# Fitting a minibinder to a restriction endonuclease S subunit

The target is a restriction endonuclease S subunit from Bacillota, or possibly one domain of it, and the binder has 63 residues. All structures here are modeled, and every effect on binding is a prediction drawn from them.

Target sequence: MIARLEEICAINMGQSPDSSTYNEDGNGLPFFQGNADFGEIYPAVRMWCSEPTKIAREKDILISVRAPIGALNIANCECCIGRGLAALTVNEDICAQEYLWHALSGKVDELNSKGTGSTFKAINKKTL

Starting design: MREIYRLRGRRVYVDFDDDTGEPVAAYYEDEDGKLTKVPEDPNEILLDIILEMLNDNELIILN

The starting binder lays its helix along a largely nonpolar surface, with Leu46, Leu47, Ile50, Leu51 and Leu54 covering the target's Leu5, Ile11, Met13, Ile63, Val65 and Ile69. Near the start of the helix, the binder's Glu22 and Asp41 form salt bridges with target Arg83. At the other end, binder Asn55 hydrogen-bonds to target Leu5 and Glu6, and the tail pairs with the backbone of the target's N-terminus. Each round changes the working design, the best so far, and is compared with it.

## The arginine patch and the tail

Round 1 tries Asn43→Asp, which is predicted to be deleterious. The binder's Asn43 rests against target Met13, and Asp keeps that contact while adding salt bridges to target Arg66 and Arg83. Elsewhere, binder Phe16 loses target Ile69. The new charge pairs may not repay the cost of stripping water from a carboxylate beside a nonpolar surface.

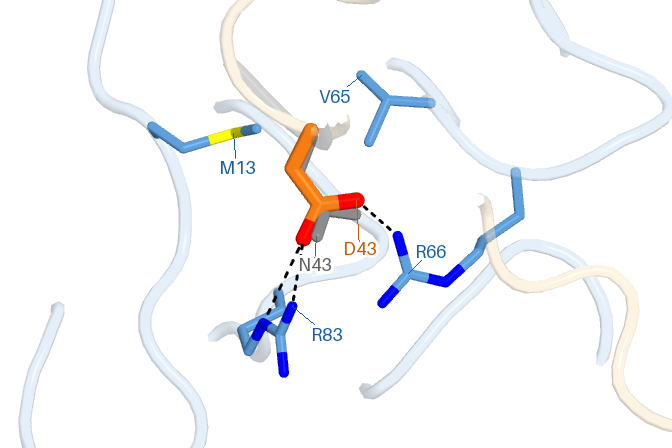
Asn43→Asp near target Met13, Val65, Arg66 and Arg83, with the old side chain gray, the new one orange and target residues blue. Here and below, any dashes link polar atoms that lie close in one sampled model; the description keeps to bonds found in a majority of the models.

Round 2 combines Leu54→Ala/Ile61→Arg, and the pair is predicted to be neutral. Ala54 keeps target Leu5 but cannot reach Lys107 as Leu did. Arg61 gives up Ile61's contacts with target Met1, lying against Ile2 instead and making a backbone hydrogen bond to Tyr99. The pose shifts: binder Ile60 pairs with target Ala3, while binder Leu47 and Ile50 leave target Val65. Gains and losses may cancel, and the starting design stays.

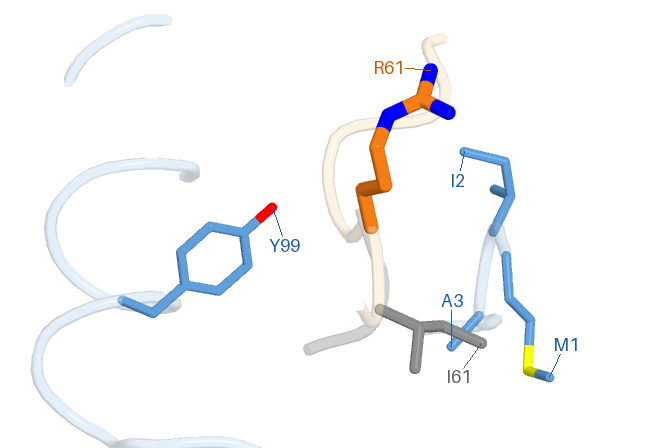
Ile61→Arg beside target Met1, Ile2, Ala3 and Tyr99.

With Glu22→Asp/Ile61→His in round 3, the design is expected to be a stronger binder. The shorter Asp22 trades a salt bridge with target Arg83 for one with Arg66, and binder Asn43 now hydrogen-bonds to Arg83. His61 moves from target Met1 to Ile2 and Tyr99, much as Arg did, and binder Leu62 takes over the backbone pairing with Met1. Either swap could be responsible, and both enter the working design.

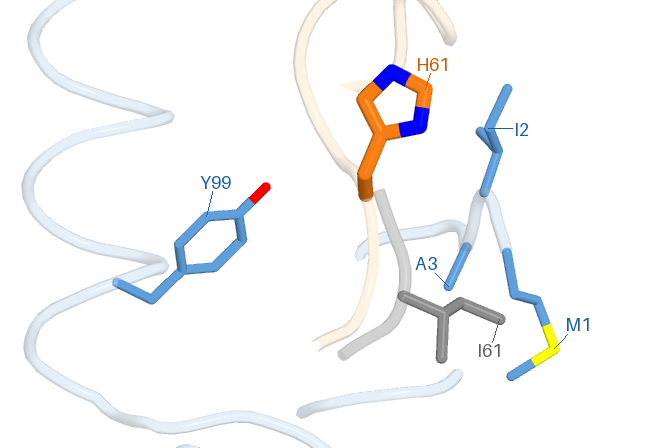
Ile61→His beside target Met1, Ile2, Ala3 and Tyr99.

## The helix and its flanks

Round 4 makes Leu46→Val, and the result is predicted to bind more tightly. Both side chains touch target Val65 and Ile69, so the visible difference lies with their neighbors. Binder Pro23 and Asn43 now reach target Val65, and binder Phe16 regains target Ile69. The smaller residue seems to let the surrounding binder settle closer. Val46 is carried forward.

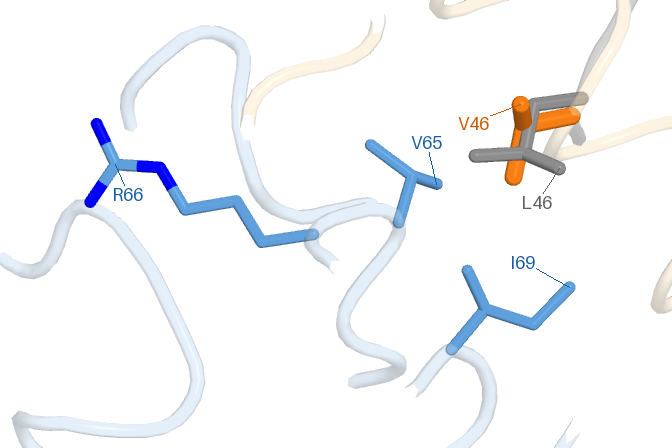
Leu46→Val with target Val65, Arg66 and Ile69.

Glu58→Val, in round 5, is predicted to be beneficial. Just past the binder's helix, Glu58 touched target Ile2, whereas Val sits against target Ala103, Leu104 and Lys107. Binder Leu54 loses its own contact with that lysine. A compact hydrophobic group plausibly suits this site, since even lysine offers a long nonpolar stem. Val58 joins the working design.

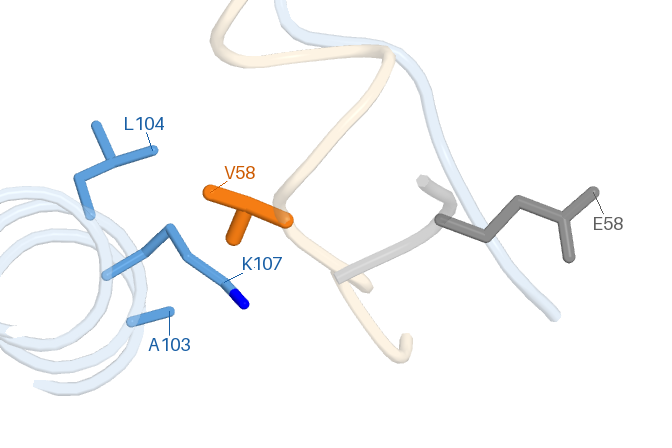
Glu58→Val near target Ala103, Leu104 and Lys107, with the old binder laid onto the new pose.

Round 6 tests Ile4→Tyr, with no predicted change in binding. On the binder's first strand, either residue only grazes target Asn124. The ring finds no new partner, and Ile4 stays.

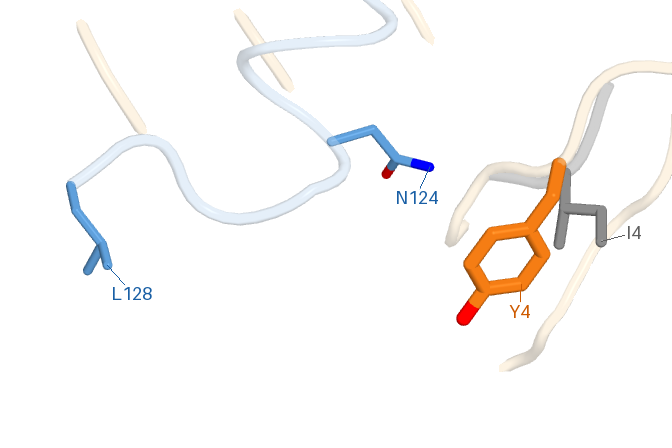
Ile4→Tyr near target Asn124 and Leu128.

After Asn55→His in round 7, the design is expected to be a weaker binder. Near the end of the helix, Asn55 touches target Arg4 and Leu5 and hydrogen-bonds to both the Leu5 backbone and Glu6. His retains only the Arg4 contact. Although polar, its ring apparently cannot reproduce the geometry of the small amide.

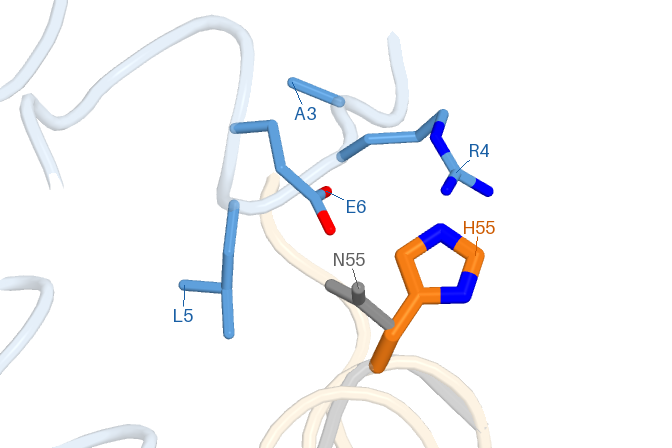
Asn55→His with target Ala3, Arg4, Leu5 and Glu6.

Round 8 applies Val46→Leu, a reversal predicted to be deleterious. Leu still touches target Val65 and Ile69, but binder Pro23 and Asn43 lose Val65, and binder Asp22 no longer lies against target Arg66. This supports the idea that extra bulk here holds the neighbors away, and Val46 remains.

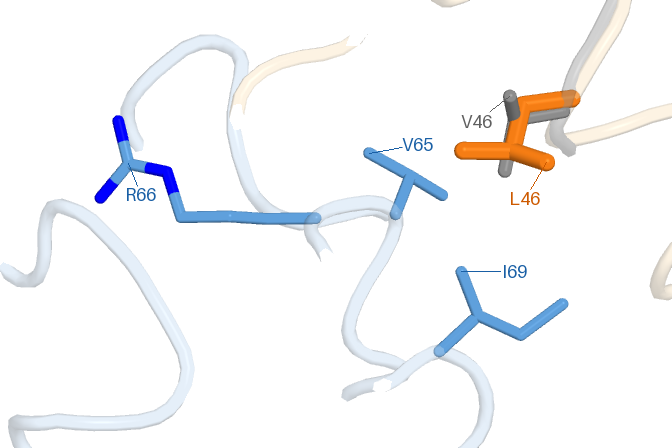
Val46→Leu with target Val65, Arg66 and Ile69.

In round 9, Leu54→Phe is predicted to be neutral. The binder's Leu54 now lies among target Leu5, Leu104 and Phe120, and the ring keeps these while reaching Leu72 and Val108. The pocket evidently has room, but filling it further earns nothing in the prediction, so Leu is kept.

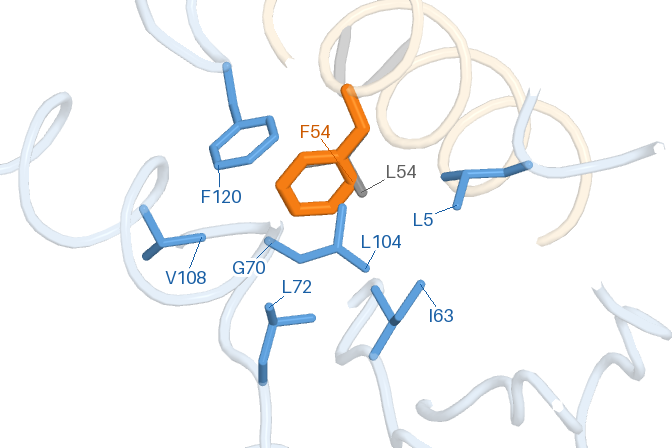
Leu54→Phe among target Leu5, Leu72, Leu104, Val108 and Phe120.

Glu44→Arg follows in round 10 and leaves predicted binding about the same. Near the start of the helix, Glu44 leans on target Met13, which Arg only brushes. Neither forms a salt bridge with the target, which may explain the indifference to charge. Glu44 stays.

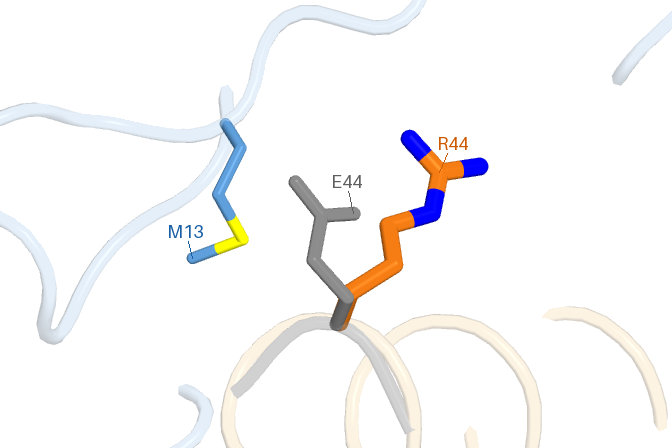
Glu44→Arg beside target Met13.

Round 11 introduces Asn55→Met, and this design is predicted to bind more weakly. Met touches target Leu5 but loses Arg4 and the hydrogen bonds to Leu5 and Glu6. Nearby packing rearranges, with binder Leu51 gaining target Leu5 as binder Leu54 loses it. As with His, the missing hydrogen bonds are the likeliest cause.

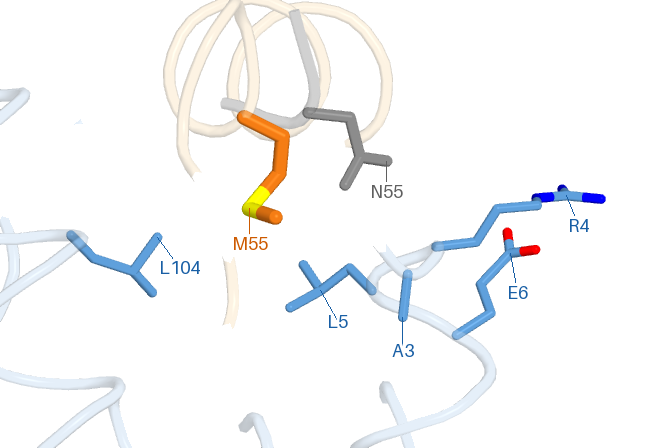
Asn55→Met with target Arg4, Leu5, Glu6 and Leu104.

## Around target Val65 and Ile69

Pro23→Glu, the swap in round 12, is predicted to be strongly deleterious. Glu still touches target Val65, as the binder's loop proline did, but binder Asp22 loses its packing against target Arg66 and binder Asn43 leaves Val65. Proline's rigid ring may hold this loop in shape, and a carboxylate is a poor partner for valine.

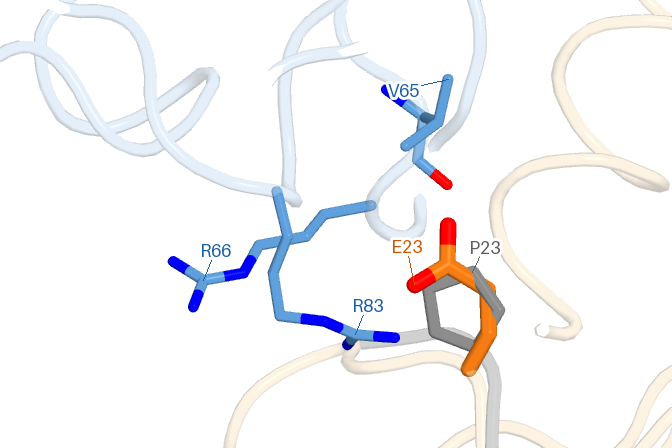
Pro23→Glu near target Val65, Arg66 and Arg83.

Round 13 makes Ile49→Ala, which is expected to give a much weaker binder. Ile49, in the helix, only skims target Ile69, and Ala has no lasting target contact. Binder Pro23 also loses target Val65, and binder Ile50 loses target Gly70. Its direct contact hardly explains so large an effect, so Ile49 may instead brace the binder's own fold.

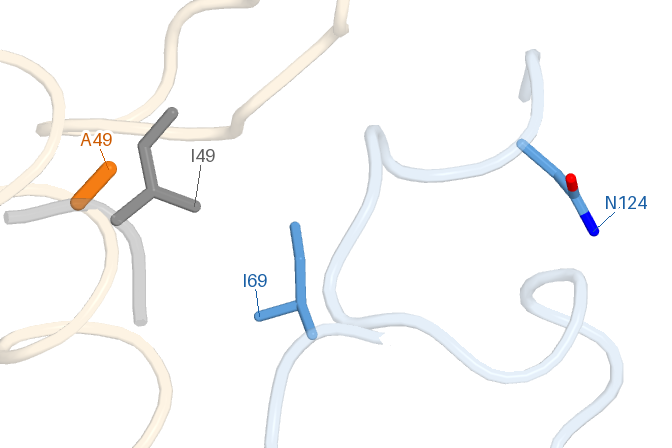
Ile49→Ala near target Ile69 and Asn124.

## The helix ends and adjoining loops

Round 14 pairs Asn43→Glu/Val58→Ala, and the design is predicted to bind more weakly. Glu43 keeps target Met13 and Val65 but replaces Asn's hydrogen bond to the Arg83 backbone with a salt bridge to that residue. Ala58 keeps target Lys107 while losing Ala103 and Leu104. Both changes could cost something, and their shares cannot be separated.

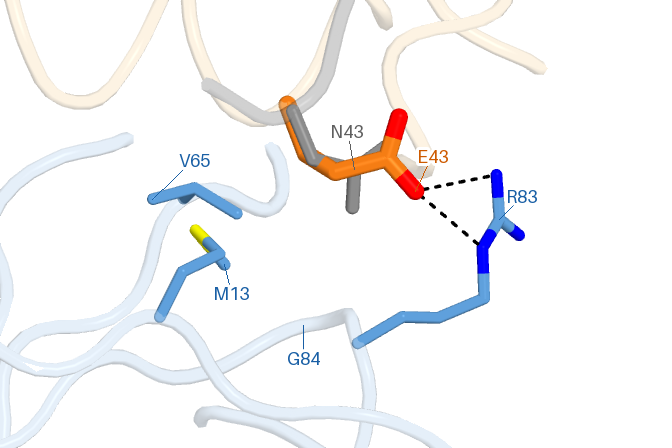
Asn43→Glu with target Met13, Val65, Arg83 and Gly84.

Asn43→Glu/Ile60→Phe, in round 15, is predicted to be deleterious. Glu43 makes the same exchange at target Arg83. In the tail, Phe60 preserves Ile's backbone pairing with target Ala3 and its contacts with Leu5, Ile8 and Leu100, and adds Leu104, which binder Val58 loses. Neither swap is isolated, though every design tried with an acid at 43 fares worse despite its salt bridges.

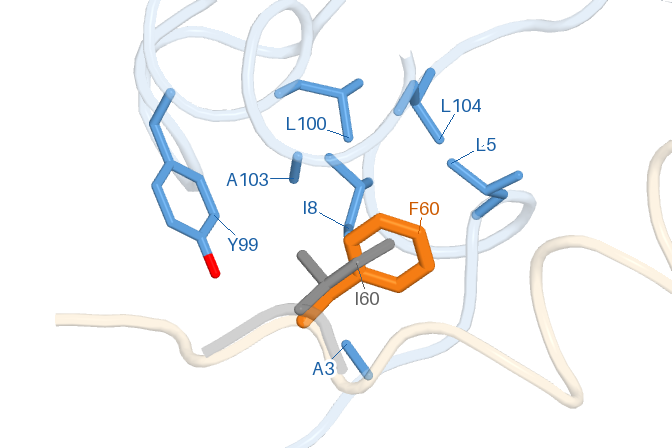
Ile60→Phe among target Ala3, Leu5, Ile8, Leu100 and Leu104.

Round 16 tests Asn57→His/Ile60→Phe, and the result is expected to be a weaker binder. At the end of the helix, His57 keeps Asn's contact with target Lys107 and adds Leu111. This time Phe60 leaves Ile's pocket, loses the pairing with target Ala3 and only grazes Met1 and Tyr99. The ring may be awkward for the tail to seat, although His57 could also contribute.

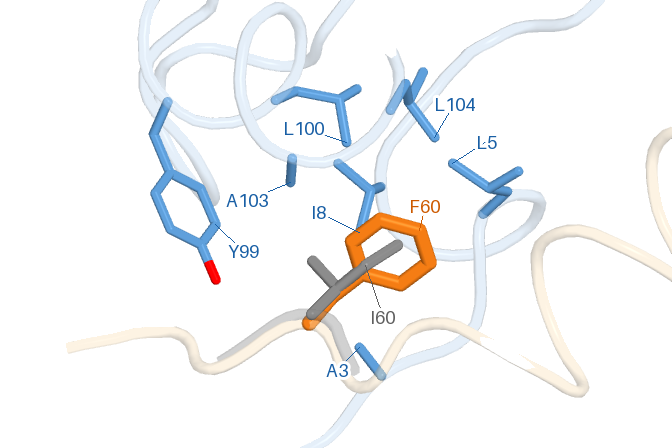
Ile60→Phe shown with target Ala3, Leu5, Ile8, Tyr99 and Leu100.

With Pro23→Gln in round 17, the design is predicted to bind far more weakly. Gln replaces proline's packing against target Val65 with a hydrogen bond to its backbone. As with Glu, binder Asp22 loses packing against target Arg66 and binder Asn43 leaves Val65. Since Gln is uncharged, the shared problem is probably the loss of proline's shape and rigidity.

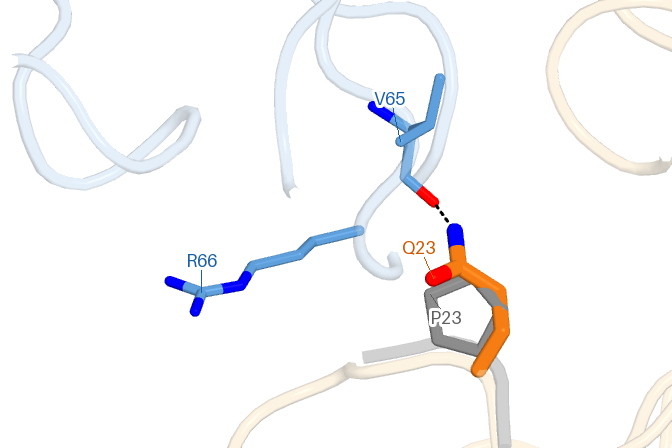
Pro23→Gln beside target Val65 and Arg66.

## What this target wants from a binder

The best design overall emerges from round 5 and carries Glu22→Asp/Leu46→Val/Glu58→Val/Ile61→His. It is predicted to bind far more tightly than the start, with a confidently modeled interface.

Final design: MREIYRLRGRRVYVDFDDDTGDPVAAYYEDEDGKLTKVPEDPNEIVLDIILEMLNDNVLIHLN

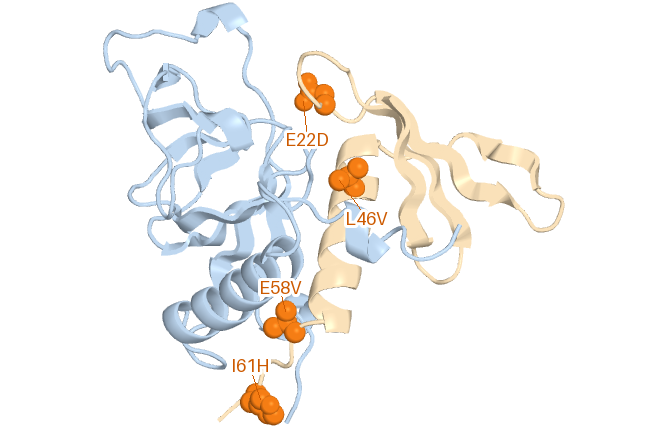
The whole final complex, with the target pale blue, the binder pale orange and side chains that differ from the start as orange spheres.

The predictions favor a hydrophobic helix face of well-matched size. On the binder, that means a small Val46 against target Val65 and Ile69, with Leu47, Ile50, Leu51 and Leu54 covering the surface beyond and Ile49 retained, probably as support. In the tail, they favor Val58 against target Ala103, Leu104 and Lys107, and Ile60 against Leu5, Ile8 and Leu100, with backbone pairing along the target's N-terminus.

Around that core, the models prefer the binder's rigid Pro23 and its small neutral amides: Asn43 for the backbone of target Arg83, and Asn55 for target Leu5 and Glu6. Binder Asp22, facing target Arg66, and His61 are supported only as a pair. Binder positions 4, 44 and 54 tolerate the swaps tried.

The predictions argue against acids at binder position 43, Leu at 46, Ala at 49, His or Met at 55 and long polar residues at 23, and more tentatively against Phe at 60. On this surface, an added salt bridge or a larger side chain is not by itself enough to improve predicted binding.